Target, the serine/threonine phosphatase Stp from Bacillota (possibly one domain of it): MRVYAATDIGRVRPINEDSFYAPKPGERFCAVADGMGGHNAGEVASALAIRALEEELTGSALPPEEALKRAVERANAEILKVSREKEECAGMGTTLTALYMDGKTAHIAQVGDSRAYLVRNRAILQVTTDHTLVEEMVLSGLITPSEALTHPKRNYITRALGTNERVEPDILRLDMLPGDLFLLCSDGLSNMLTERDMLDILLSGMRLEDKLHTLIERALHRGGHDNITALLVPFEEAPK

Starting design, a 69-residue minibinder: MRYRIRITVREVLPDSVVEEQFEPAGTIPVLPFPGAVEMEITLSPEAKAALEAFARDHPAVEVEIEELP

Backbone model:
């Protein structure tokens, strides 16, 4: 599995509380985690989530879906433990968007408002669902989708690792086709760039590495209000 | 409630059809092109009904829903 990854502190935040996992040779998984909490606690939370994911998935004999569920459970428990042991970590949490490729099948675990997008047939789709307050308000009919875009609490998440004893991830499975591309990102990218902005860059004739850096630079030029992390994952079918 | 849902799209969907699906399509991703997504998610009654209505109105989209224990 080949992954192109980049992270940037942004233009406003004093620290980078995002973490990501790029696969070692032979590994088939990657992830992004967007940490939150005061006094660098978000960095601790996101790093713990990434470590738990690596430890659970490396050498796992479980089906990918079950392995991802266990990784989420382990990450949540470890973040909670540290948050209770260290006062400076109290209330910390993180998102997690993880991708595991098993042959032609992609598996995704989702907690929070980091995102995975699929690019196929010159179109882009967010395949993950944001776990946000405004998403819940739209679904319950309290506000319109248009009102959600400018809502004062539009960035409030409703699920995160490390906040509750139990967390339920969304688990997705889809079959891949030649030429497919995943983009995984924290909200520092998706709050600055529209799907059209992303697609125009991703369909360009640039190398994937240059596309990745262009995404980051464009988000910085649009304000860089948050930490920015992005992973590009081309689907490469194994030789027969 | 938790569901296992499989959404299969058999042809490229027009932009008007993609825009017709409810705006929090992020609740339930429907591919705008051929393919299938299987998911384990918590689904509200409103989101489930909206997905079923969308599939009923669009023969290119097949939806299978199984309630999980």

The site lay across the target's strands around L125 and D170 to L174, the adjoining loops, and a helix carrying E135 and L139. The binder's second strand paired with a target strand, with backbone hydrogen bonds from binder E38 and E40 to target R173 and I171. A binder loop ran across the neighboring surface: its T27 hydrogen-bonded to target T129 and E135, while its P29, L31, P32 and F33 covered a patch that included target L118, L125 and V127. In the binder's second helix, A47 rested against target L139.

All structures and outcomes here come from computational prediction, and none was measured.

## Trial 1: V37I

V37I, in the binder's second strand, was predicted to improve binding over the starting design. Valine had made only faint contact with target L172, R173 and L174. Isoleucine, larger by one carbon, also made light contacts, keeping R173 and L174 and trading L172 for L125 and V127. Elsewhere, binder E23, P32 and F33 lost contact with target P145, L125 and A123, respectively.

Both side chains are beta-branched and suit a strand, and the larger may have fitted this nonpolar patch better, though such light contacts explain little. V37I was carried forward.

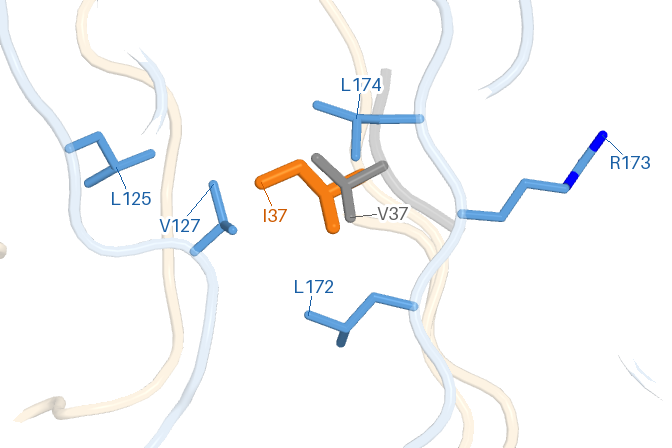
V37I, with the old side chain in gray, the new one in orange, and target L125, V127, L172, R173 and L174 in blue. Each close-up shows one of several predicted models, with close polar atoms joined by dashes; only those that persist from model to model count as bonds in the text.

## Trial 2: F22K and A25L

With F22K and A25L in the binder's first helix, predicted binding was stronger than for the best design so far. Phenylalanine had only grazed target E195, whereas lysine formed a salt bridge with it. Leucine kept alanine's light contact with target L139 and also brushed E135. Binder T27 gained contact with target Q126 and a hydrogen bond to the backbone of target D130.

A positive side chain suits an acidic neighbor better than an aromatic ring does, which could account for the gain, but neither edit was tested alone. Both were kept.

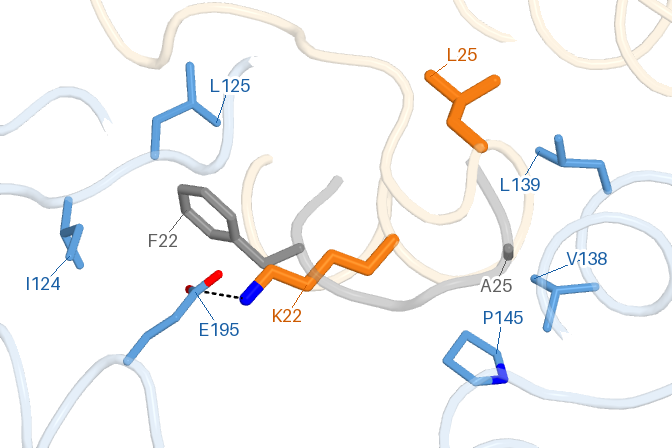
F22K and A25L, with target I124, L125, V138, L139, P145 and E195.

## Trial 3: I28V

I28V, in the binder's interface loop, left predicted binding about the same. Isoleucine and valine both sat against target L139, so the smaller branched side chain appeared sufficient for this nonpolar contact. The best design so far retained I28.

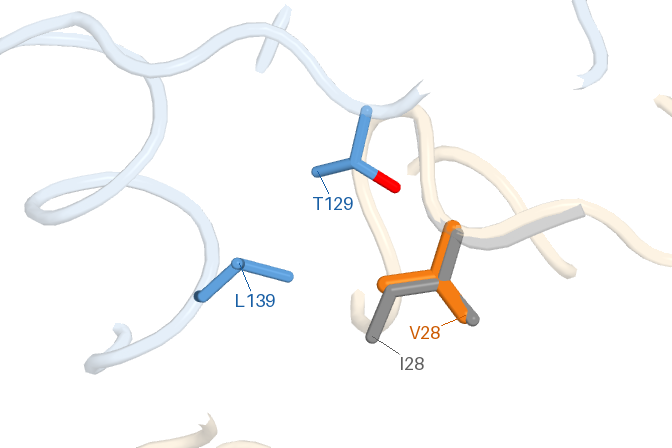
I28V, with target T129 and L139.

## Trial 4: V30A and M39R

V30A in the loop and M39R in the second strand were together predicted to impair binding. Binder position 30 only skimmed target L125, before and after. Methionine had lain loosely beside target I171 and L172, while arginine instead hydrogen-bonded to the backbone of target V127. Binder T27 lost its contacts with target Q126 and D130, binder P29 shifted from target V127 to L125, and binder I37 settled against target V127 and L174.

A long, charged side chain in these largely nonpolar surroundings may have disturbed the loop, although a cost from V30A could not be excluded. Neither edit was kept.

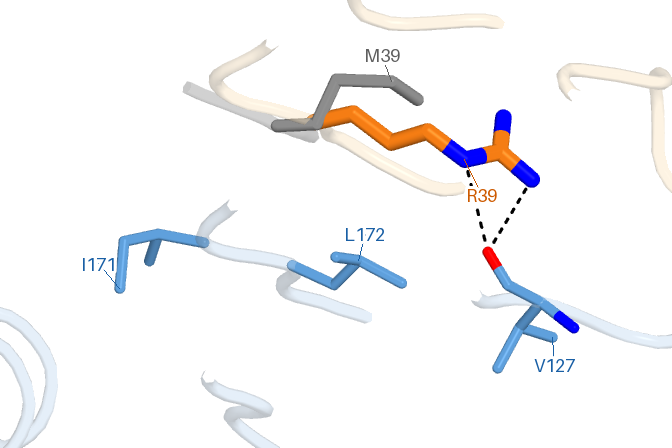
M39R, with target V127, I171 and L172.

## Trial 5: S44P

S44P, in the loop leading into the binder's second helix, was predicted to stabilize the complex. Serine had made no lasting contact with the target, but proline rested against target L139 and S140. Binder I37 and M39 gained closer contact with target L174 and L172, respectively, while binder R2 lost a salt bridge with target E168.

The proline ring probably offered the target helix a nonpolar surface, and its restricted backbone may also have steadied the turn. S44P joined the best design so far.

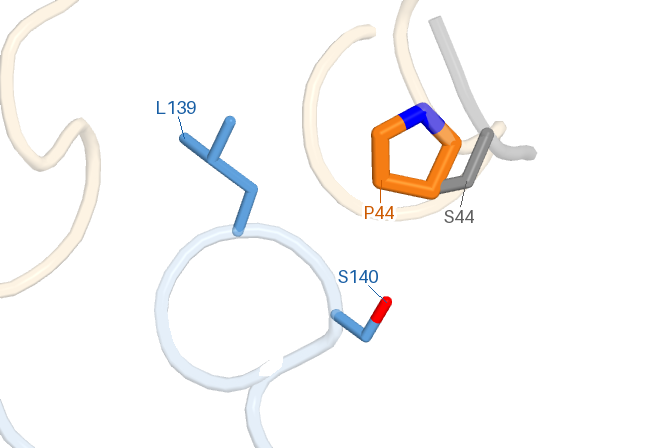
S44P, with target L139 and S140.

## Trial 6: R2H and V30M

R2H in the first strand and V30M in the loop made no clear difference to predicted binding. Arginine had formed a salt bridge with target D170 and a hydrogen bond to the backbone of P169, but had also sat near the like-charged target R159. Histidine merely grazed target E168. Methionine, like valine, hardly reached target L125, and binder I37 lost its contact with target L174.

Relief of the repulsion may have offset the lost polar bonds, though the paired edits left this uncertain. Neither was carried forward.

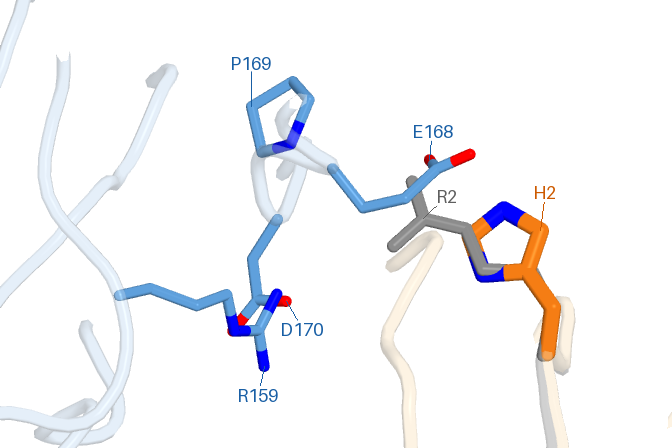
R2H, with target R159, E168, P169 and D170.

## Trial 7: E38L

With E38L in the second strand, predicted binding was essentially unchanged. Glutamate's salt bridge with target R173 gave way to leucine lying along that residue, and the backbone hydrogen bond between the two positions persisted. Binder T42 gained a backbone hydrogen bond to target D170, while binder I37 lost contact with target L174.

Strand pairing seemed to matter more here than side-chain charge. E38 stayed.

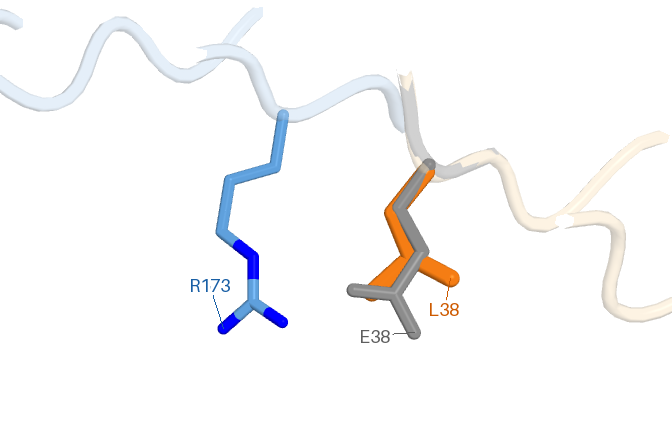
E38L, with target R173.

## Trial 8: T27S

The loop edit T27S was predicted to neither boost nor diminish binding. Serine preserved threonine's hydrogen bonds with target T129, D130 and E135, but lacked its close fit against Q126 and E135. Both residues carry a hydroxyl, and threonine's extra methyl group apparently added little. The best design so far kept T27.

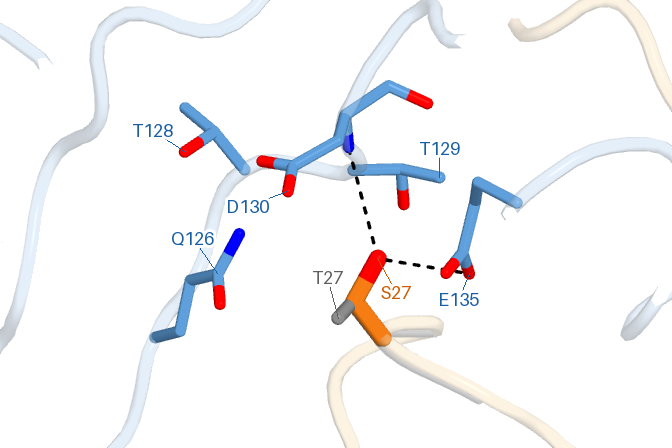
T27S, with target Q126, T128, T129, D130 and E135.

## Trial 9: E23A

E23A, in the first helix, had no appreciable effect on predicted binding. Glutamate had made glancing contacts with target V138, T144, P145 and S146, and alanine retained those with V138 and P145. With no salt bridge or hydrogen bond to the target at stake, there was probably little to lose. The edit was not adopted.

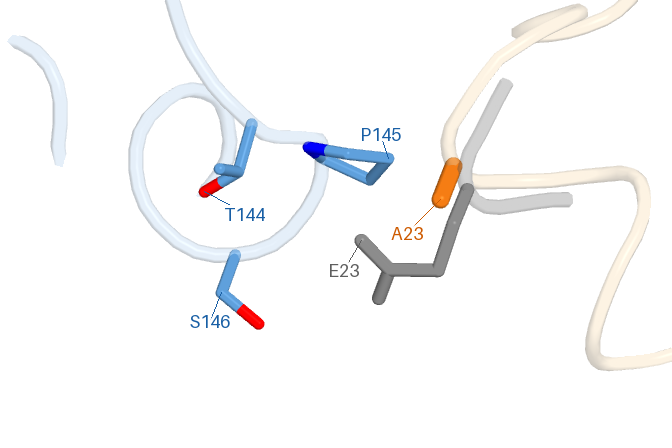
E23A, with target T144, P145 and S146.

## Trial 10: E40F

E40F, in the second strand, left the predicted stability of the complex about the same. The salt bridge with target K69 disappeared and the aromatic ring lay against target I171, while the backbone hydrogen bond to I171 remained. Binder R2 gained a salt bridge with target E168, and binder T42 a backbone hydrogen bond to target D170.

As at binder position 38, new contacts may have balanced a lost charge pair while the strands stayed paired. E40 was retained.

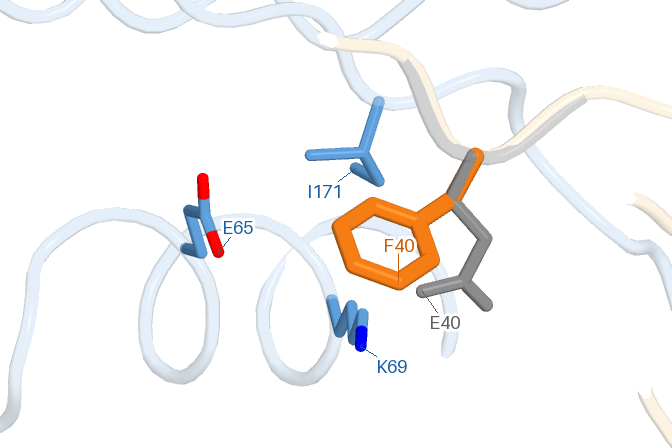
E40F, with target E65, K69 and I171.

## Trial 11: E23L

After E23L in the first helix, predicted binding was level with the best design so far. Leucine lost glutamate's faint contacts with target T144 and S146 and only brushed V138 and P145, as alanine had. The larger nonpolar group seemed to find no pocket to fill, and it was not kept.

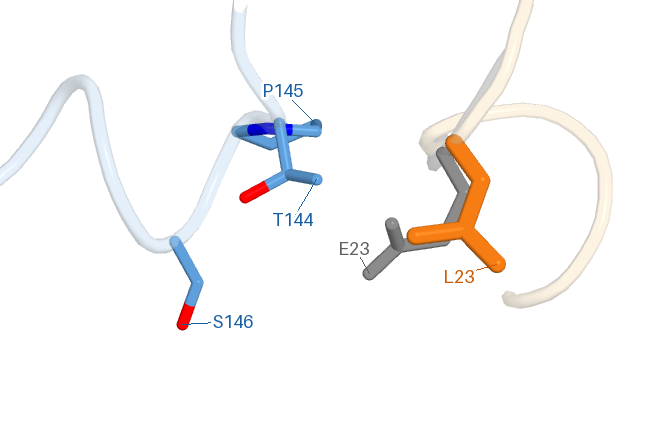
E23L, with target T144, P145 and S146.

## Trial 12: L31W and I41N

L31W in the loop and I41N in the second strand were together predicted to destabilize the complex. Leucine had rested on target L125, and tryptophan spread across L118, L125, V127 and L174. Asparagine lay against target D170, as isoleucine had. Binder P29 gained contact with target L125, but binder R2 lost its salt bridge with target D170 and binder I37 its contact with target L174.

Both losses had been tolerated in trial 6, so the contacts did not readily explain the result. Tryptophan may have crowded the patch, or asparagine, which is polar and less suited to a strand, may have cost some hydrophobic burial. Both edits were dropped.

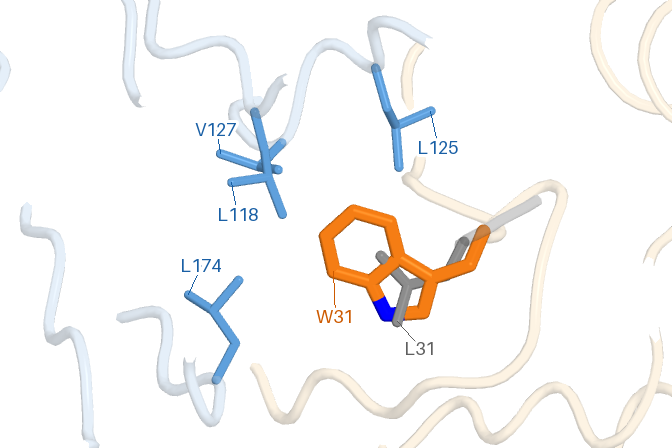
L31W, with target L118, L125, V127 and L174.

## Trial 13: E23I

E23I, in the first helix, did not noticeably shift predicted binding. Of glutamate's light contacts, isoleucine kept only those with target V138 and P145. Alanine, leucine and isoleucine had all behaved alike, suggesting a peripheral position with little preference for size or branching. E23 remained.

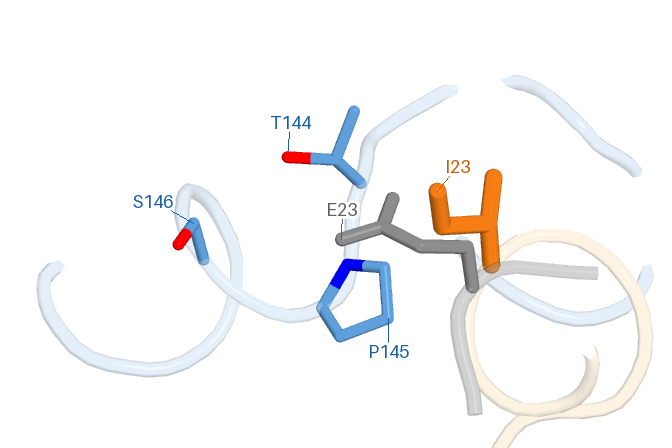
E23I, with target T144, P145 and S146.

## Trial 14: E38D

With E38D in the second strand, predicted binding held steady. Aspartate kept both the salt bridge and the backbone hydrogen bond with target R173, and also fitted closely against it. Binder T42 gained a backbone hydrogen bond to target D170.

Glutamate, leucine and aspartate all preserved the strand pairing, which may explain their similar outcomes. The edit was not carried forward.

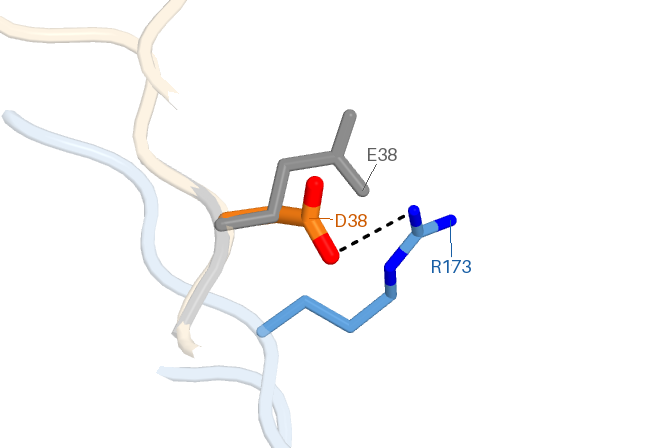
E38D, with target R173.

## Trial 15: D15E

D15E, in the first helix, was predicted to leave binding much as it was. Neither residue made a persistent contact with the target, and lengthening such a side chain without changing its charge would be expected to do little. D15 stayed.

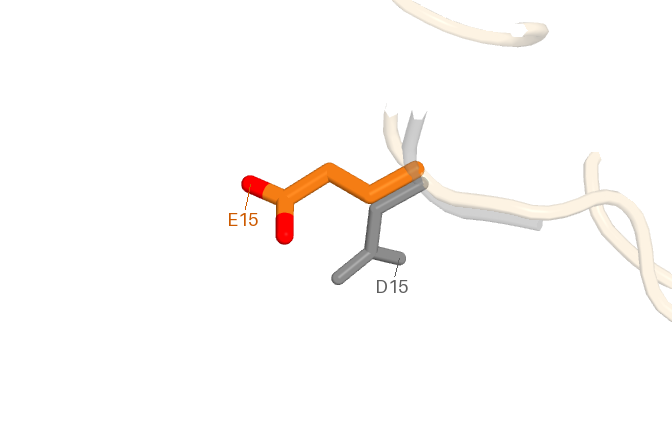
D15E, with no target residue near enough to be drawn.

## Trial 16: R4K and E46Q

R4K in the first strand and E46Q in the second helix gave predicted binding comparable to the best design so far. In this background, neither arginine nor lysine at binder position 4 consistently engaged the target. Glutamine leaned on target S140 just as glutamate had, suggesting that this contact did not need a negative charge. Neither edit was kept.

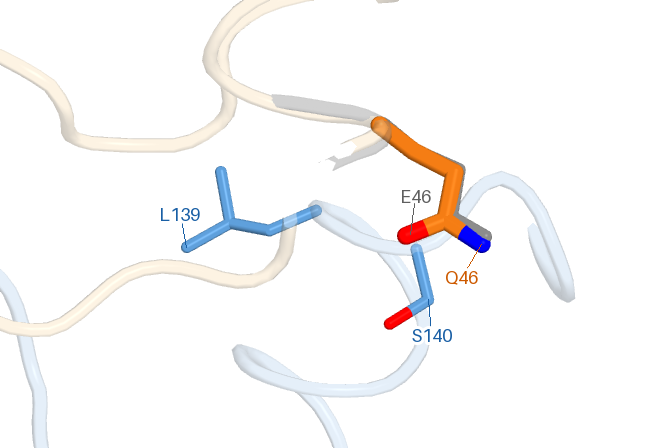
E46Q, with target L139 and S140.

## Trial 17: P24K and L31P

P24K in the first helix and L31P in the loop were together predicted to boost binding. Binder position 24 had no sustained target contact before or after, and proline at position 31 kept leucine's contact with target L125. Binder P29 and F33 now also closed in on L125. Binder R2 gained a salt bridge with target E168, and binder I37 lost contact with target L174.

A compact, rigid proline may have shaped the loop around target L125, and removing a proline from the helix may have favored the binder's fold. The trial did not separate these possibilities. Both edits were kept.

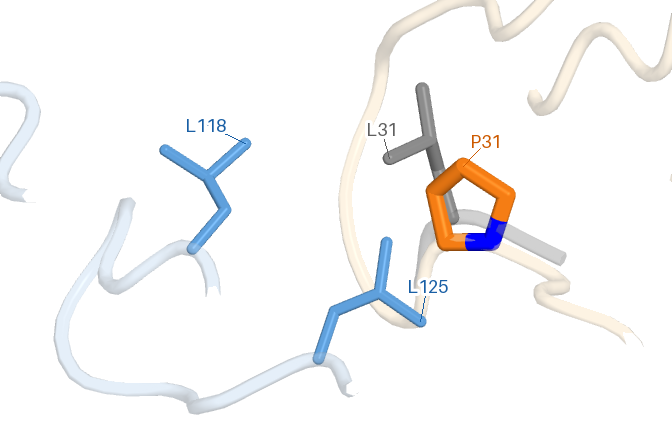
L31P, with target L118 and L125.

## The overall best design

The design from trial 17 was the best overall, with predicted binding far stronger than at the start and a confidently modelled interface. It carried F22K, P24K, A25L, L31P, V37I and S44P.

Final sequence: MRYRIRITVREVLPDSVVEEQKEKLGTIPVPPFPGAIEMEITLPPEAKAALEAFARDHPAVEVEIEELP

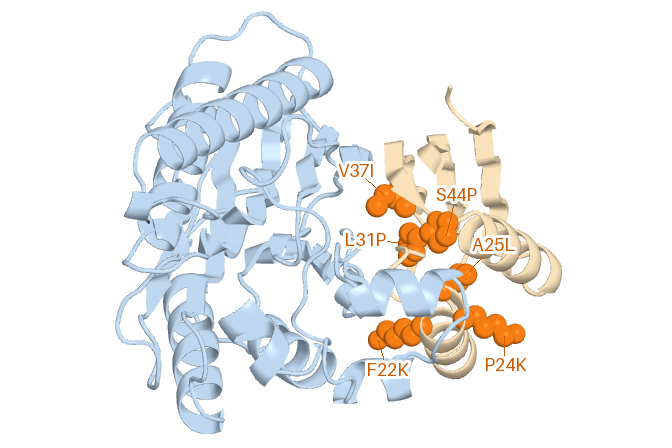
The whole final complex, with the target in pale blue, the binder in pale orange, and side chains that differ from the start as orange spheres.

## What this target wants from a binder

The predictions favored a binder strand paired with target I171 and R173 through the backbone of binder positions 40 and 38, where the acidic and nonpolar side chains tried served about equally. Around them, the best design had hydrophobic residues: isoleucine in preference to valine at 37 beside target V127, methionine at 39 on target L172, and isoleucine at 41.

The favored binder loop gathered P29, P31, P32 and F33 around target L125. It also hydrogen-bonded to target T129, D130 and E135 through position 27, where threonine or serine sufficed. Target L139 was met by nonpolar binder residues: isoleucine or valine at 28, alanine at 47, and proline at 44, which improved predicted binding as a single edit. Lysine at binder position 22, opposite target E195, was favored in combination with leucine at 25.

The predictions disfavored arginine at binder position 39 together with alanine at 30, and tryptophan at 31 together with asparagine at 41. This suggests avoiding charged or polar residues at the strand's hydrophobic positions and large side chains at 31, even when they add contacts, although none of these edits was tested alone.